Interviewer: The target is the protein component of ribonuclease P from Vagococcus lutrae, or possibly one domain of it: MKKKFRIKQEKEFREIMQLKNSFANRHLIIYIRHHNQYHHPRVGLSVGKKLGNAVKRNQVKRYLRQAMQGVFAELPPDIDIILIARPQAANLSYYEMEKNLHHVLRLADIWKDKQ

The starting design is a 63-residue minibinder: MSDELVESMYNEVKHLLSDELIALIKKRKKEGKSPEVFREAFFLAISGADDAEDRAIEVLKKA

A model of the two together, with the target as the first chain:
Amino acid sequence: MKKKFRIKQEKEFREIMQLKNSFANRHLIIYIRHHNQYHHPRVGLSVGKKLGNAVKRNQVKRYLRQAMQGVFAELPPDIDIILIARPQAANLSYYEMEKNLHHVLRLADIWKDKQ
Amino acid sequence: MSDELVESMYNEVKHLLSDELIALIKKRKKEGKSPEVFREAFFLAISGADDAEDRAIEVLKKA
């Protein structure tokens, strides 16, 4: 994922999350800000220490980046998303992670399954 | 941002944080430390950096 599409600064996590526009399932939480000034989607990731060691956390980040890249073109063009993995996501396969991402994005009404 | 909003956010996501960080947050609150220190540490901890909780712990230790 290109650097311009990534949210990395703590200040931006704060600004987006304080809006409290959040959706969750058992494994993932997302916080959403609409109408960003960048006119393309942006994604920030957070995987906390409670999920696992550094190797496990990096694996989960890798899975989520890959799954998010797969839906990126189908997202609203000016949305910011903070995507957080809950500890229960530690042992999901890539396929399970992708399905959970799709599910939480549908809960937020920002992505639809293809028929 | 109000202290009530930050506390609400903390309660929503504190299950993501290590026991060490939670214990230190509780300790600093009992000691009457500034809400600004809590807010700084909390938002550091939930950021995407690999050392996010370590930095949050250092902020709380310096307070």
């Amino acid at each position: 994922m290109k650097k311009k599409f990534r949210i990395k600064q703590e200040k931006e996590f704060r600004e987006i999350m304080q809006l409290k526009n959040s959706f969750a399932n058992r494994h993932l939480i997302i916080y959403i800000r609409h109408h960003n000034q960048y006119h393309h989607p942006r994604v920030g990731l957070s995987v906390g220490k409670k999920l696992g060691n550094a190797v496990k956390r990096n694996q989960v980040k890798r899975y989520l980046r890959q799954a998010m890249q797969g839906v990126f073109a189908e997202l609203p063009p000016d949305i910011d998303i903070i995507l957080i993995a809950r500890p229960q996501a530690a042992n999901l396969s890539y396929y399970e992670m992708e399905k959970n991402l799709h599910h939480v994005l549908r809960l937020a009404d920002i992505w639809k399954d293809k028929q | 941002m109000s202290d009530e909003l930050v506390e609400s956010m903390y309660n929503e996501v504190k299950h993501l944080l290590s026991d060490e960080l939670i214990a230190l947050i509780k300790k600093r609150k009992k000691e009457g430390k500034s809400p600004e220190v809590f807010r700084e540490a909390f938002f550091l901890a939930i950021s995407g950096a690999d050392d996010a909780e370590d930095r949050a712990i250092e902020v709380l230790k310096k307070a």

How does it sit on the target?

Designer: This helical binder has no reliably predicted placement. All the structures and outcomes here are computed, not measured, with each substitution judged from a model of the complex.

Interviewer: Weaker or stronger: the binder with F43M, in its third helix?

Designer: Weaker, by prediction. A flexible methionine replaces the aromatic ring, but neither version settles into a dependable pose, so no contact explains the decline. The start remains the parent sequence, the best design so far, on which the next mutant is built.

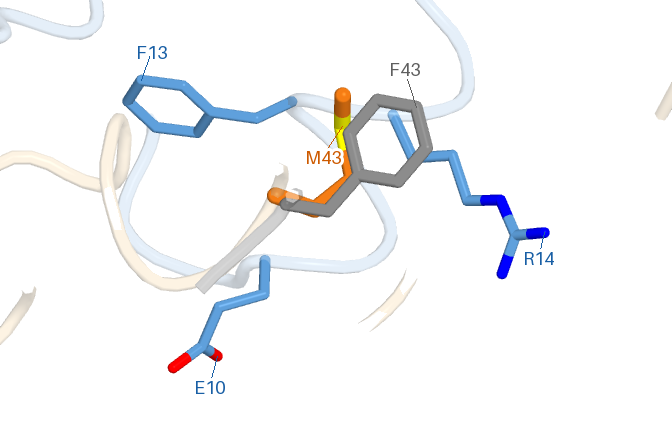
F43M near target E10, F13 and R14, with the old side chain gray, the new one orange and target residues blue. Only one of the repeated predictions is pictured each time, with dashes for its possible hydrogen bonds; only those that persist from model to model count as bonds in the text.

Interviewer: Tell me if E53K, in the fourth helix, compromises binding.

Designer: Yes, predicted binding is compromised, and E53 stays. The substitution turns a negative charge positive, which may be unwelcome to a target rich in lysine and arginine. That is only an inference, since the placement is uncertain before and after.

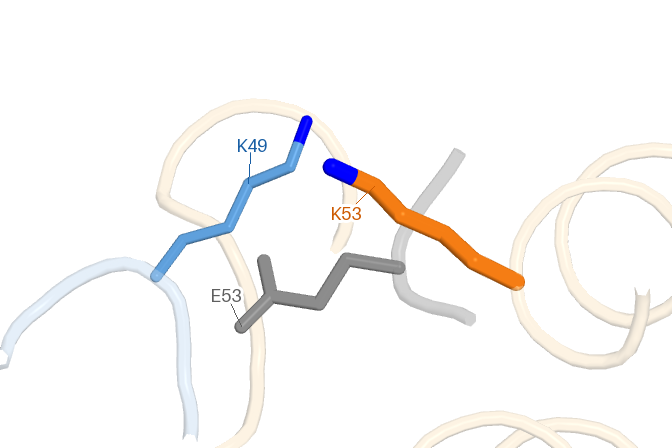
E53K with target K49.

Interviewer: My colleague thinks the F43Q mutant binds more poorly than the parent sequence. Do you agree?

Designer: The prediction sides with your colleague. Glutamine is polar and, like methionine, lacks the flat ring, so the ring may matter. With still no trustworthy pose, I can't name a partner for it. F43 is kept.

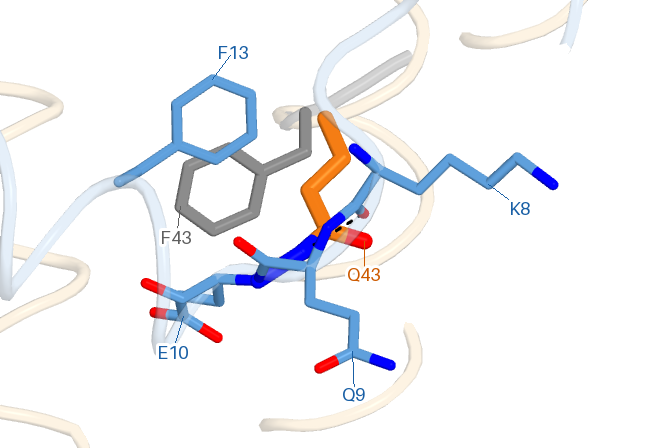
F43Q near target K8, Q9, E10 and F13, with the old binder laid onto the new pose.

Interviewer: In which direction does M9L, in the first helix, shift affinity?

Designer: Upward; predicted affinity rises. With methionine the binder has no settled position, while with leucine it does, and L9 rests against the target's M17, K20 and Y31. Leucine is branched, less flexible and comfortable in a helix, which may help it fit this patch of nonpolar surface, including the lysine's hydrocarbon stem. This mutant becomes the parent sequence.

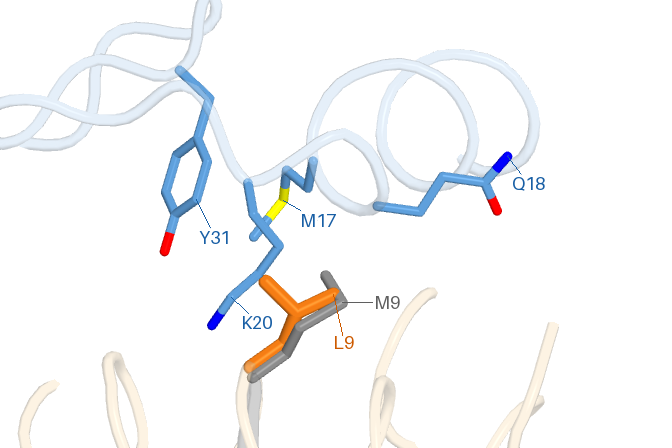
M9L with target M17, Q18, K20 and Y31.

Interviewer: Is E12Y, a turn further along that helix, likely to be harmful?

Designer: Yes, likely very harmful. The binder's E12 forms a salt bridge with the target's K20 and a hydrogen bond to its Y31. With tyrosine, the pose is no longer dependable. A bulky neutral ring presumably can't replace a carboxylate that serves both partners, so E12 stays.

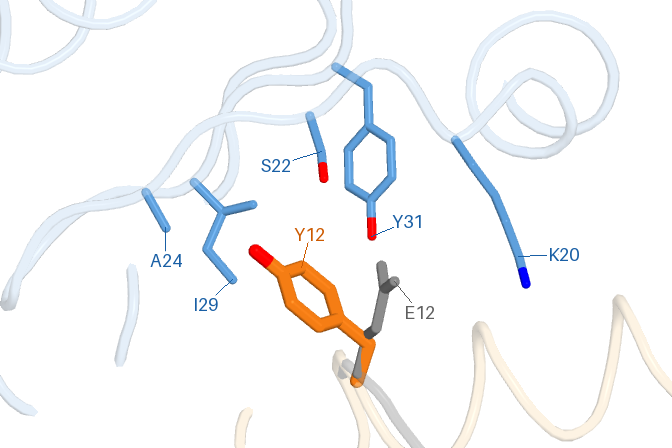
E12Y among target K20, S22, A24, I29 and Y31.

Interviewer: Should I expect S47F, in the third helix, to boost binding?

Designer: No, expect a decline. The small serine lies against the target's E10, and with phenylalanine the model cannot place the binder with confidence. There may be too little room for a ring at this spot. The parent sequence is unchanged.

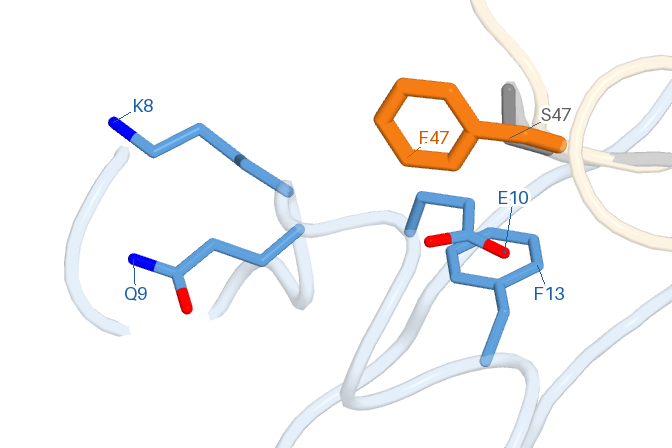
S47F beside target K8, Q9, E10 and F13.

Interviewer: Does F43R make the binder weaker or stronger?

Designer: Much weaker, in the model. In the current parent sequence, F43 leans on the target's R14, and arginine leaves the placement uncertain. Aromatic rings pair well with arginine side chains, whereas another positive charge could be repelled. Since methionine and glutamine also fare worse, albeit in the starting design, losing the ring is the likeliest common cause. F43 stays.

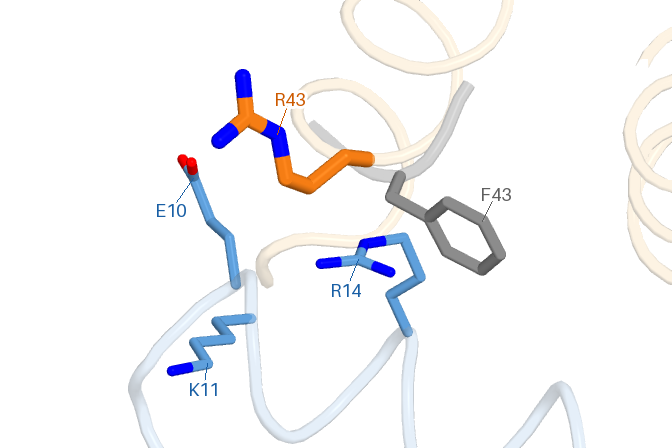
F43R with target E10, K11 and R14.

Interviewer: Tell me whether I46D, also in the third helix, compromises binding.

Designer: Yes, severely, according to the prediction. The binder's I46 touches the target's M17 and makes a backbone hydrogen bond with the target's S46. The aspartate mutant has no reliable pose. Burying a charge against nonpolar surface is costly, which probably accounts for this, and isoleucine is retained.

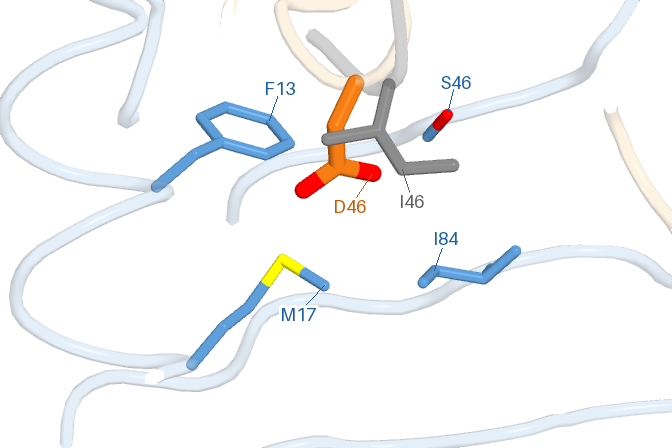
I46D near target F13, M17, S46 and I84, with the mutant laid onto the earlier design's pose.

Interviewer: Is my colleague right that the R39K mutant binds more poorly than the parent sequence?

Designer: No, predicted binding is comparable. At this position in the third helix, neither arginine nor lysine keeps a consistent contact with the target, and the charge is the same. With nothing gained, R39 stays.

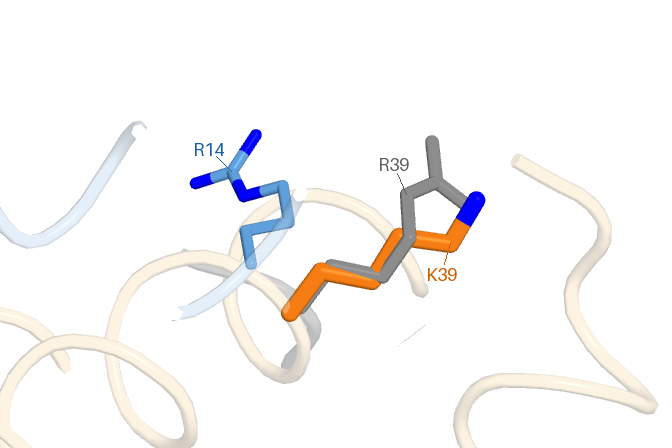
R39K with target R14.

Interviewer: Predict which way H15R, in the first helix, moves affinity.

Designer: Downward; affinity likely drops. The binder's H15 forms a hydrogen bond to the target's R86, and with arginine the pose becomes doubtful. A neutral histidine can accept a hydrogen bond from an arginine, while another arginine offers only donors and a like charge. That may be the trouble, and H15 is kept.

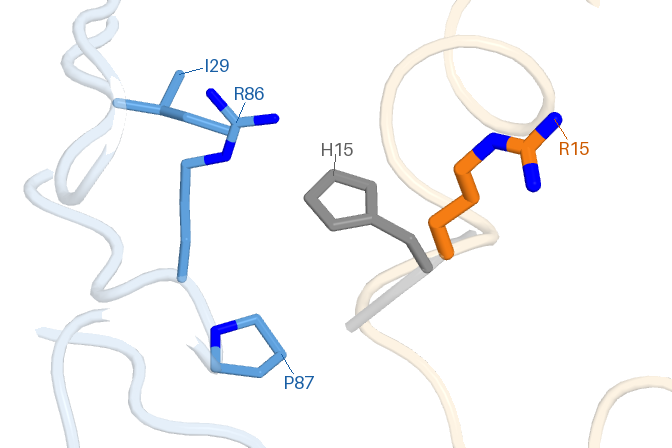
H15R beside target I29, R86 and P87.

Interviewer: Is E12R likely to harm binding?

Designer: Yes, the predicted harm is large. It removes the glutamate that bonds to the target's K20 and Y31, and no dependable pose remains. Arginine may also repel K20, but neutral tyrosine fares very badly too, so the missing carboxylate is the simpler explanation. The mutant is set aside.

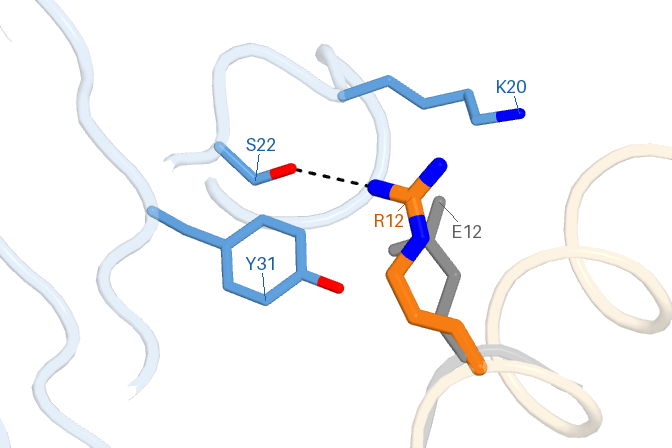
E12R with target K20, S22 and Y31.

Interviewer: Should I expect a boost from L44R, in the third helix?

Designer: No, expect little change. Leucine lies against the target's E10, and arginine keeps that contact while adding a salt bridge to the same residue. An exposed salt bridge often earns little, because both charges are already well served by water, and that could apply here. L44 stays.

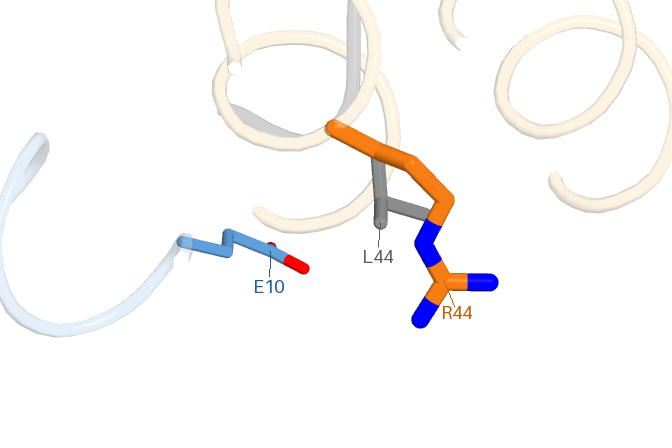
L44R with target E10.

Interviewer: Weaker or stronger with S8M, in the first helix?

Designer: Weaker, as modelled. The binder's S8 makes a hydrogen bond to the target's K20, the lysine that binder residues L9 and E12 also engage. Methionine is longer and has no hydroxyl, and the mutant's placement is uncertain. The site appears to suit a small polar group, so serine remains.

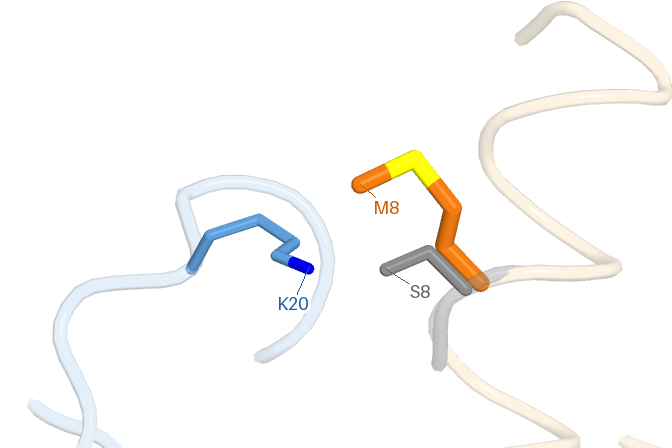
S8M with target K20.

Interviewer: Tell me if L17F, in the loop after the first helix, compromises binding.

Designer: It doesn't; it greatly strengthens predicted binding. Yet leucine and phenylalanine alike only graze the target's K50, and the differences appear nearby. The binder's V13 now meets the target's Y31, and the binder's L16 gains backbone-to-backbone hydrogen bonds with the target's K49 and K50 while losing its contact with R86. I infer that the larger ring alters the binder's own packing and presents this stretch of backbone better. The new parent sequence carries M9L+L17F.

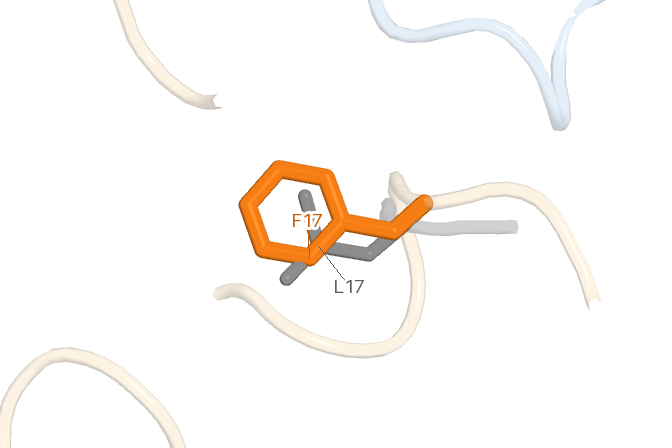
L17F, with no target residue close enough to be drawn.

Interviewer: My colleague suspects the H15L mutant binds more poorly than that parent sequence. What is your opinion?

Designer: The model agrees with your colleague. Histidine's hydrogen bond to the target's R86 disappears, and leucine merely brushes the target's K50 and P87. Neither leucine nor arginine has a side chain that can accept that bond, which plausibly explains both declines. H15 stays.

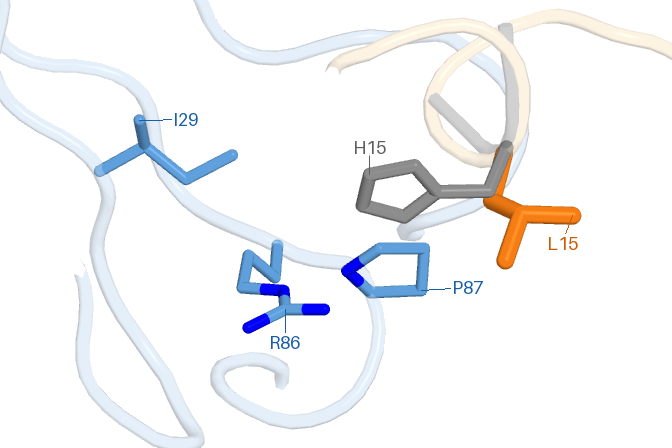
H15L near target I29, R86 and P87.

Interviewer: In which direction does E53D shift affinity?

Designer: Downward, by prediction. The binder's E53 rests on the target's K49 and makes a hydrogen bond to its backbone. Aspartate keeps the contact but loses the bond, perhaps because it is a carbon shorter. Elsewhere, the binder's S18 picks up the target's K49, and the binder's S47 parts from the target's E10. Taken with the lysine mutant, this suggests that both charge and reach matter, and glutamate is kept.

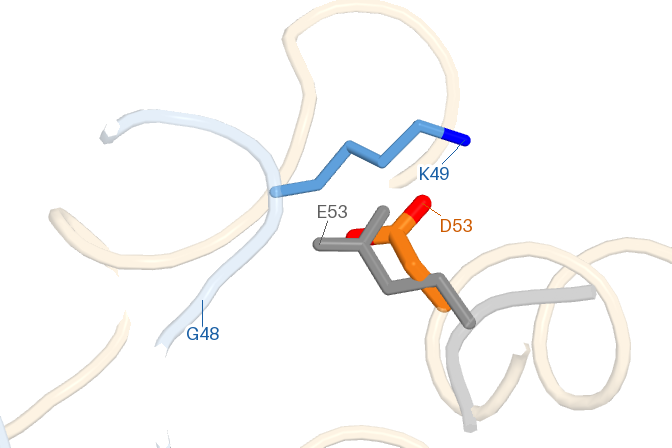
E53D with target G48 and K49.

Interviewer: Is S47T likely to be harmful?

Designer: No, likely beneficial. Serine touches only the target's E10, whereas threonine also reaches its F13, as the neighbouring binder residue I46 now does. The salt bridge between the binder's D50 and the target's K61 is lost, yet the mutant still comes out ahead. An added methyl group seems to fill space that a whole phenyl ring would crowd. S47T joins the parent sequence.

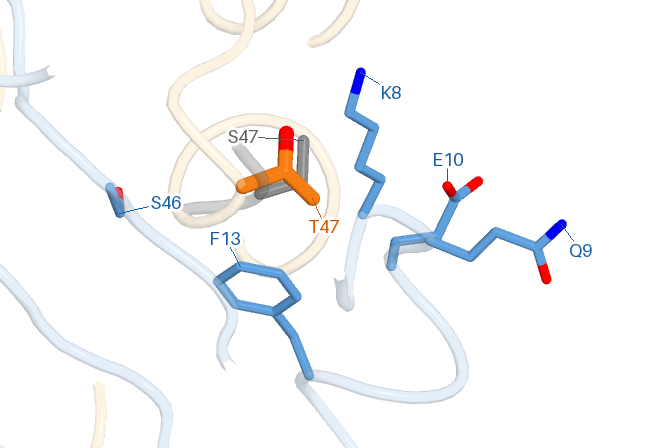
S47T among target K8, Q9, E10, F13 and S46.

Interviewer: Should I expect D50Q, in the loop after the third helix, to boost binding?

Designer: No, expect about the same. Aspartate now has only marginal contact with the target's R57, N58 and K61, and glutamine just skims R57. With the salt bridge already gone, the charge apparently contributes little. D50 stays.

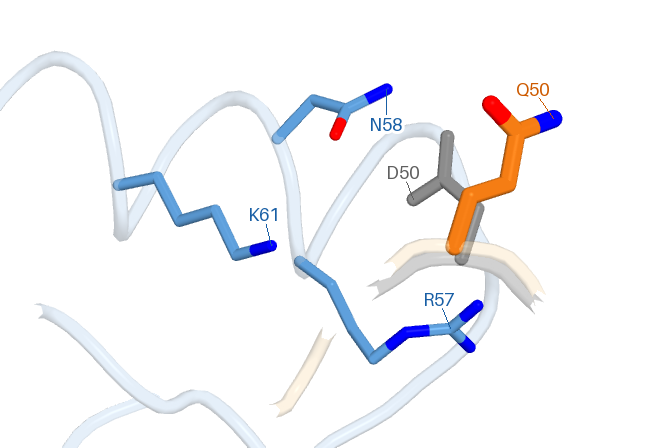
D50Q near target R57, N58 and K61.

Interviewer: Which design is best overall?

Designer: The one with M9L+L17F+S47T, which has a confidently modelled interface and is predicted to bind far better than the start. Its sequence is: MSDELVESLYNEVKHLFSDELIALIKKRKKEGKSPEVFREAFFLAITGADDAEDRAIEVLKKA

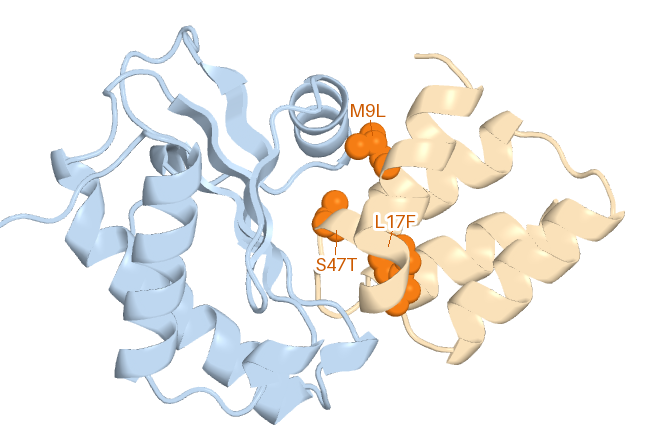
The final complex, with the target pale blue, the binder pale orange and the side chains that differ from the start as orange spheres.

Interviewer: What does this target want from a binder?

Designer: The predictions favor nonpolar packing bordered by well-matched polar groups. On the binder's first helix, that means leucine at 9 against the target's M17, K20 and Y31, a small hydroxyl at 8 for K20, glutamate at 12 for K20 and Y31, and histidine at 15 for R86. Phenylalanine at 17 seems to help indirectly, letting the backbone of the binder's L16 pair with the target's K49 and K50.

On the third helix, they favor an aromatic ring at 43 against the target's R14, a nonpolar branched residue at 46 against F13 and M17, and a compact threonine at 47 against E10 and F13. On the fourth, glutamate suits 53, beside the target's K49, although its hydrogen bond is not seen in the final model. The binder's D19 and D54 form salt bridges with the target's K50 and K49 respectively, but no mutant tests them.

Binder positions 39, 44 and 50 tolerate the substitutions tried. The predictions argue against positive charge at 12, 15, 43 or 53, an acid at 46, bulk at 8 or 47, a shorter acid at 53, and giving up the polar bonds at 12 and 15.